The binder covers a surface where two helices, the edge of a sheet and nearby loops meet on a universal stress protein from Ferroplasmaceae. It is a two-helix minibinder of 63 residues.

Target: MKVLVSYDGSEGAREALKYALELKCTVDEYYIVYVIPTIVGISASFDSYIPQSVYEGQDKTADQILEKAKKVLDKEEAKYELIKISSNGEEIPKIILKTAEEKGINLIVTGTRKLHGFSKLILGSVSSGIIAHSNIPVTVVPPKE

Starting binder: SEYTLSDAIAMLERLRADLARIFAEPLGPPNPEFEEIARLARKQLAGLRRLIERLRRERRRRQ

The two are predicted to dock like this:
Amino acid sequence: MKVLVSYDGSEGAREALKYALELKCTVDEYYIVYVIPTIVGISASFDSYIPQSVYEGQDKTADQILEKAKKVLDKEEAKYELIKISSNGEEIPKIILKTAEEKGINLIVTGTRKLHGFSKLILGSVSSGIIAHSNIPVTVVPPKE
Amino acid sequence: SEYTLSDAIAMLERLRADLARIFAEPLGPPNPEFEEIARLARKQLAGLRRLIERLRRERRRRQ
């Protein structure tokens, strides 16, 4: 099967990748997706005023995040594709679900967070949006204890 | 890390159970947005169950 991991470099995303790799005996290829967020707020009104170095910094950050995932995947000898996508004002869950459809994904793996002072898991806005709108099975992974 | 197909199935069963608990025990007062997401998440729980059953059939074929 083909597995997509929503990977933003967070602890939850790192755990999501670790759990996704536990499926390796059934996985033909992993797709690791990082979505570069839109610069929002006042800057959305002044897009022409945002220095090119800010966009280059976002791109470099995306490369660094995906490079860390690459190291883990290479160590496990997994087959994978790293996908870097600019949001361009689109909602991150929509971009992930479109990519999943285009790649023929069979399972989406995403992370969670623990609620402060409790062992209860909570969903971020990206994970909630994926769960709400996916036609592909979605699983969530607990953070490291 | 060498994981068997049995290990993969057991892990997905636990993660499906965790997802079900997230939506069965809402925090705080009723929230219409959370309740709508919880209703849609039942589709995801059914999808995960079907995936788990496909992997169980594959495990039987490999035996």

All structures here are computer models, and their binding effects are predicted, not measured. Each variant is made from, and compared with, the best design so far: the template.

## Position 44

Problem: What happens on changing binder Gln44 to Val in helix 2?

Solution: A large predicted loss. Gln44 hydrogen-bonds to the backbone of target Ile131, Ser134 and Val138. Valine's side chain cannot make such bonds, which may be why the variant has no reliable placement.

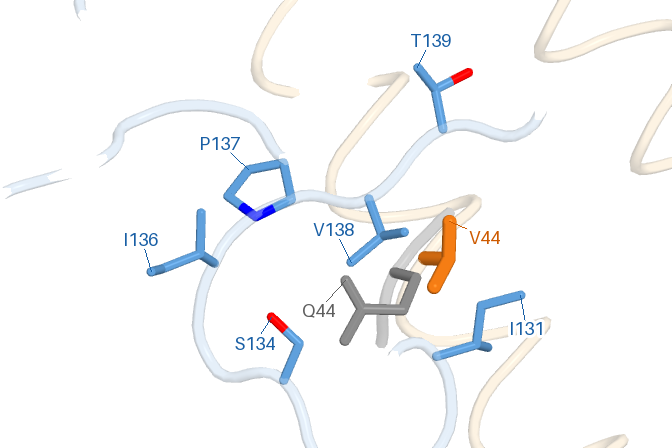
Gln44 to Val overlaid on the template's pose, with the old side chain gray, the new orange and target residues, including Ile131, Ser134 and Val138, blue. Here and below, any dashes link polar atoms that lie close in one sampled model; the text goes by what most predictions agree on, which may be fewer bonds.

## Position 1

Problem: Does Ser1 to Asn, at the binder's tip, matter?

Solution: It brings a large predicted loss. The pose becomes uncertain, yet Ser1 only grazes target Glu76, so the contacts don't explain it.

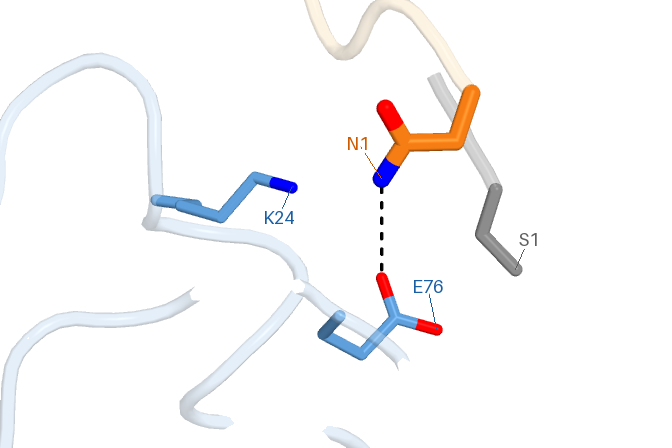
Ser1 to Asn near target Lys24 and Glu76.

## Position 15

Problem: How does Leu15 to Lys fare in binder helix 1?

Solution: The prediction is a loss, with no settled pose. Leu15 rests against target Tyr19, Thr139 and Val141, where burying a charge is probably costly.

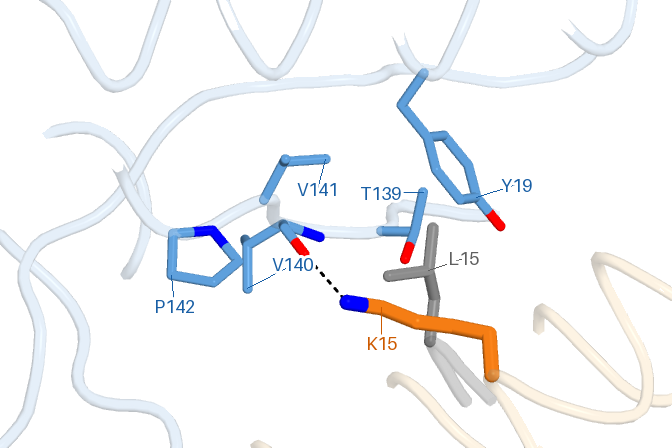
Leu15 to Lys beside target Tyr19, Thr139 and Val141.

## Positions 15 and 43

Problem: What about binder Leu15 to Gln with Lys43 to Glu?

Solution: The predicted loss is large, and the placement unreliable. Glutamine makes a hydrophobic contact polar, while glutamate reverses the charge of a helix 2 residue that hydrogen-bonds to target Asn135. Either could be responsible.

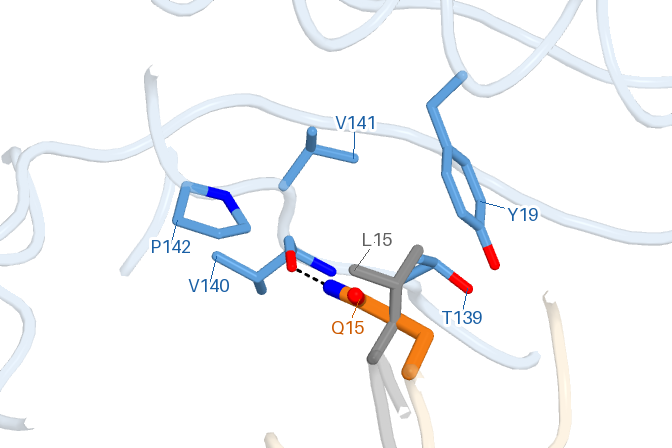
Leu15 to Gln beside target Tyr19, Thr139 and Val141.

## Positions 1 and 19

Problem: What if binder Ser1 to Asn accompanies Leu19 to Ile in helix 1?

Solution: Together they give a large predicted loss and an uncertain pose. Isoleucine's branching may disturb Leu19's fit against target Val140, but Asn1 does comparable damage alone.

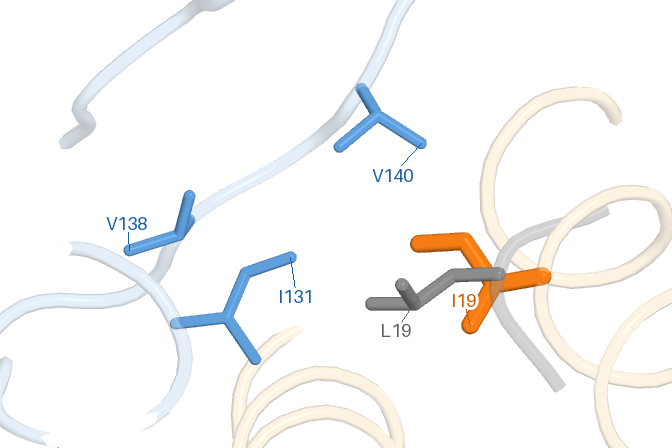
Leu19 to Ile overlaid on the template's pose, near target Ile131, Val138 and Val140.

## Valine at 15

Problem: How does binder Leu15 to Val compare?

Solution: A large loss is predicted, without a dependable pose. Valine is hydrophobic but probably too short to span target Tyr19 and Val141. Alongside lysine and glutamine, it suggests that this site needs both reach and nonpolar character.

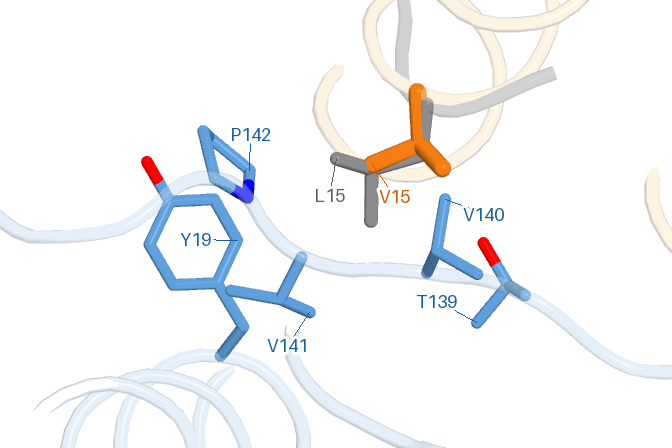
Leu15 to Val overlaid on the template's pose, near target Tyr19 and Val141.

## Positions 19 and 37

Problem: What follows from binder Leu19 to Val and Ile37 to Met, one in each helix?

Solution: A large predicted loss, leaving the placement unclear. Shortening Leu19 may weaken packing against target Val140, whereas Ile37 only brushes target Ser128. Their effects are not separated here.

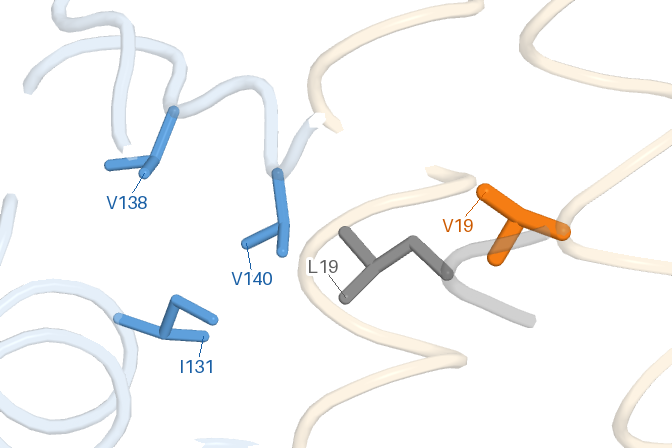
Leu19 to Val near target Ile131, Val138 and Val140.

## Position 22

Problem: What does Ile22 to Phe do, late in binder helix 1?

Solution: It causes a large predicted loss. Ile22 nestles against target loop residues Leu121 and Leu123. A rigid ring may crowd them, though no trustworthy pose emerges to show this.

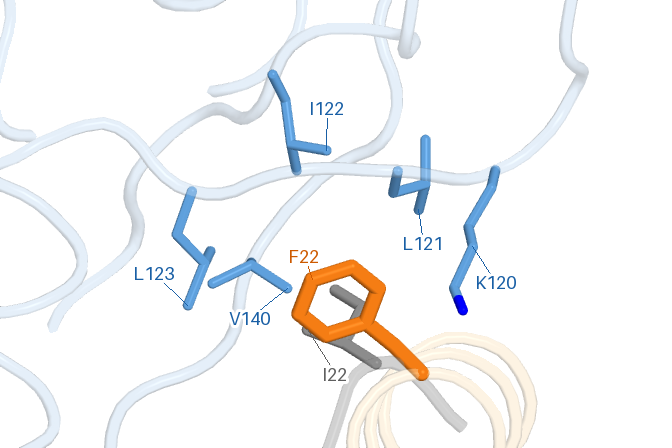
Ile22 to Phe overlaid on the template's pose, near target Leu121 and Leu123.

## Positions 2 and 5

Problem: How do Glu2 to Ala and Leu5 to Phe fare near the binder's N-terminus?

Solution: They yield a predicted gain, and both enter the template. Leu5 contacts target Cys25, while the larger Phe5 also reaches target Thr26. That plausibly helps, but Ala2 could contribute, although neither it nor Glu2 makes a lasting contact here.

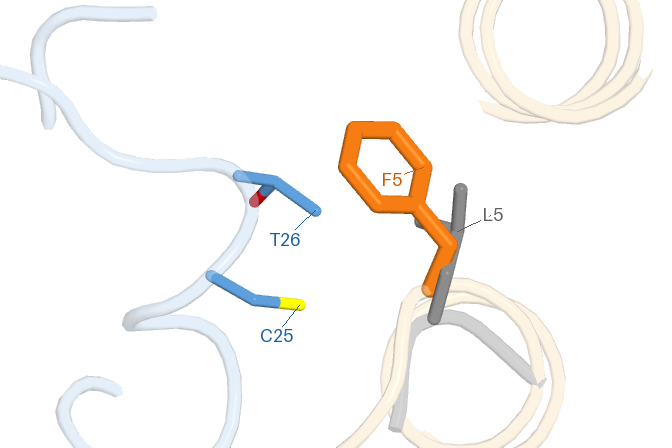
Leu5 to Phe beside target Cys25 and Thr26.

## Aspartate at 3

Problem: What comes of Tyr3 to Asp in the binder's opening loop?

Solution: The result is a large predicted loss and an unsettled pose. Tyr3 lies against target Glu22; aspartate removes the ring and may repel that acidic neighbor.

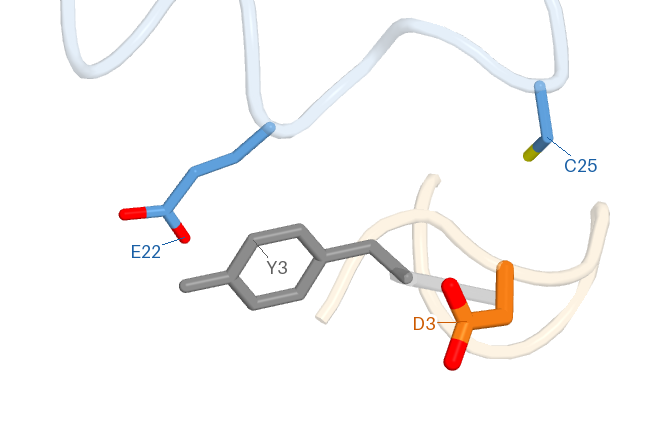
Tyr3 to Asp near target Glu22 and Cys25.

## Methionine at 3

Problem: And binder Tyr3 to Met?

Solution: This too is a large predicted loss, with no clear placement. Methionine is neutral, so removing the ring beside target Glu22 explains both variants better than repulsion does.

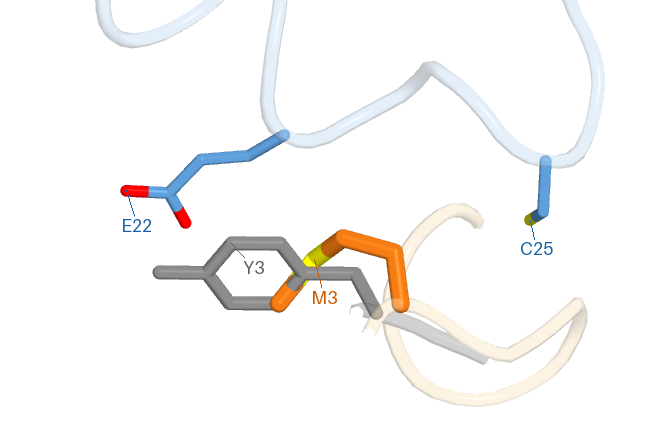
Tyr3 to Met near target Glu22 and Cys25.

## Positions 11 and 22

Problem: What happens with Met11 to Phe and Ile22 to Gln in binder helix 1?

Solution: The pair shows a large predicted loss and cannot be placed reliably. Flexible Met11 fits against target Tyr19, Glu22 and Leu23, where a ring might clash. Glutamine may also be too polar for target Leu121 and Leu123.

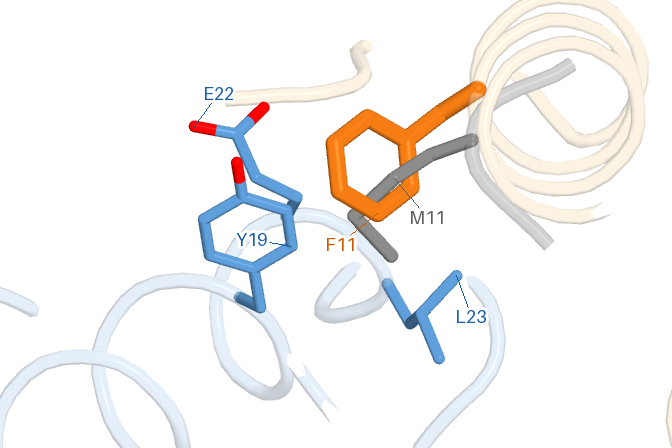
Met11 to Phe beside target Tyr19, Glu22 and Leu23.

## Positions 37 and 51

Problem: What about Ile37 to Glu and Leu51 to Val in binder helix 2?

Solution: The predicted gain is large, and both are carried forward. Val51 retains leucine's contacts with target Met1 and Leu107 and adds Pro137. Ile37 has no consistent partner in the template, while Glu37 grazes the oppositely charged target Lys120.

The binder also shifts. Its Ala2 and Met11 gain backbone hydrogen bonds with target Glu22 and Tyr19 respectively, and its Leu15 trades target Val141 for Pro142. Binder Tyr3 and Ala8 leave target Glu22 and Leu23. This reseating may underlie the gain, which belongs to the pair.

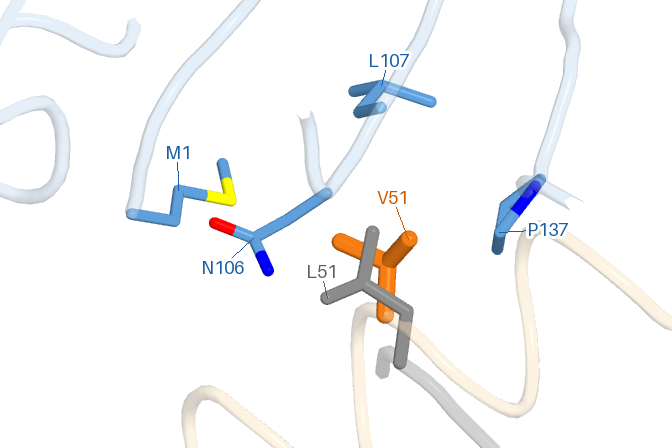
Leu51 to Val among target Met1, Leu107 and Pro137.

## Positions 11 and 43

Problem: How do binder Met11 to Leu and Lys43 to Arg perform?

Solution: They produce a predicted loss. In this template, Lys43 hydrogen-bonds to the backbone of target Ile131, Ala132 and Ser134; arginine keeps only the Ala132 bond. Leu11 preserves methionine's packing but loses the bond to target Tyr19.

Some earlier N-terminal packing returns, but binder Ala2 loses its hydrogen bond, and Leu15 and Leu19 leave target Pro142. Either change could drive this.

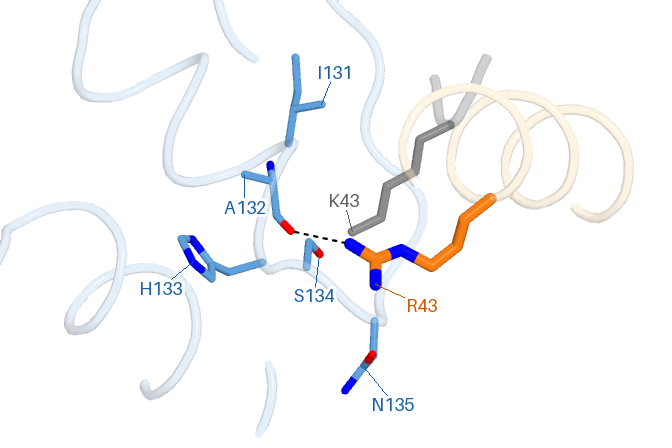
Lys43 to Arg beside target Ile131, Ala132 and Ser134.

## Position 26

Problem: What does Pro26 to Gln do at the end of binder helix 1?

Solution: A gain is predicted, so Gln26 joins the template. Proline makes no sustained contact, whereas glutamine leans on target Lys120 and hydrogen-bonds to the backbone of Leu121, probably securing that loop.

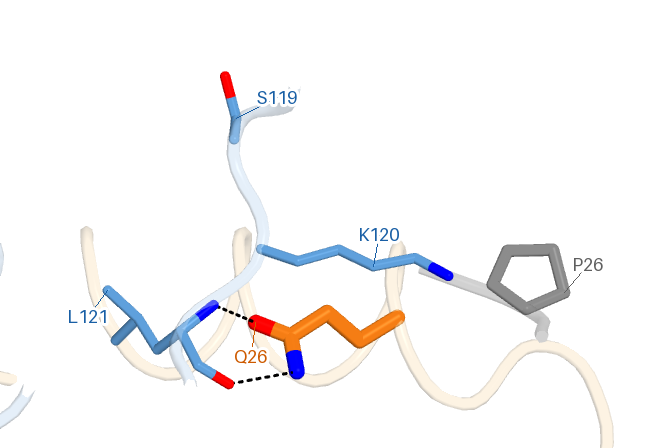
Pro26 to Gln near target Lys120 and Leu121, with the old binder overlaid on the new pose.

## Positions 2 and 19

Problem: What results from binder Ala2 to Met with Leu19 to Val?

Solution: A predicted loss. Met2 replaces a backbone hydrogen bond to target Glu22 with packing. Val19 gives up leucine's contact with target Pro142 and only skims Thr139 and Val140. Binder Leu15 and Gln44 gain packing, but Gln26 loses its hold on the target loop. Neither change is isolated.

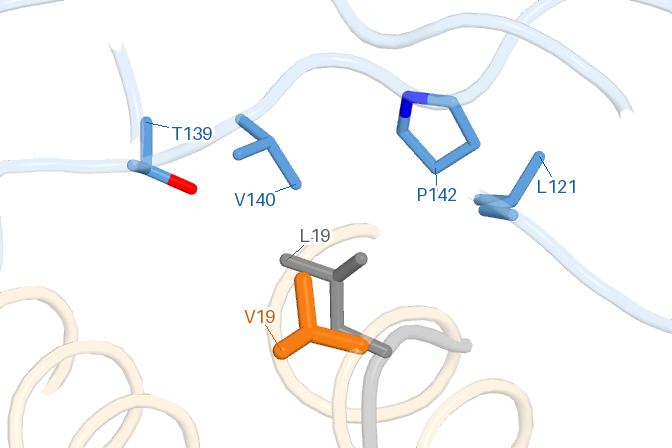
Leu19 to Val near target Thr139, Val140 and Pro142.

## What this target wants

The best design combines Glu2 to Ala, Leu5 to Phe, Pro26 to Gln, Ile37 to Glu and Leu51 to Val. It has a confidently modelled interface and a large predicted gain over the start.

Final binder: SAYTFSDAIAMLERLRADLARIFAEQLGPPNPEFEEEARLARKQLAGLRRVIERLRRERRRRQ

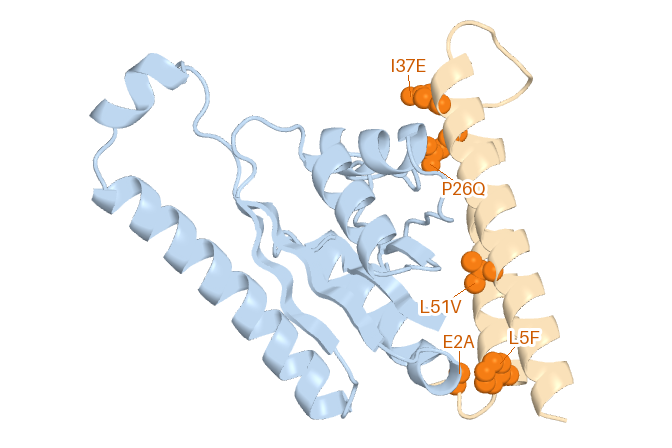
The final complex, with the target pale blue, the binder pale orange and side chains that differ from the start as orange spheres.

The predictions favor well-fitted hydrophobic side chains along binder helix 1: Phe5 on target Thr26, Met11 and Leu15 around target Tyr19, and Leu19 and Ile22 against target Pro142. In helix 2, Leu40 covers target Ile131 and Ala132, while compact Val51 meets target Met1, Leu107 and Pro137.

They also favor polar side chains that reach the target's exposed backbone: binder Gln26 to Leu121, Lys43 to the helix end around Ala132, and Gln44 to Val140.

On the binder, the predictions argue against charge or shortening at 15, valine at 44, phenylalanine at 22, asparagine at 1 and replacing Tyr3, at least in the earlier pose. Branching next to the backbone at 19 and replacing Met11 or Lys43 also look unfavorable, though that evidence comes only from paired changes.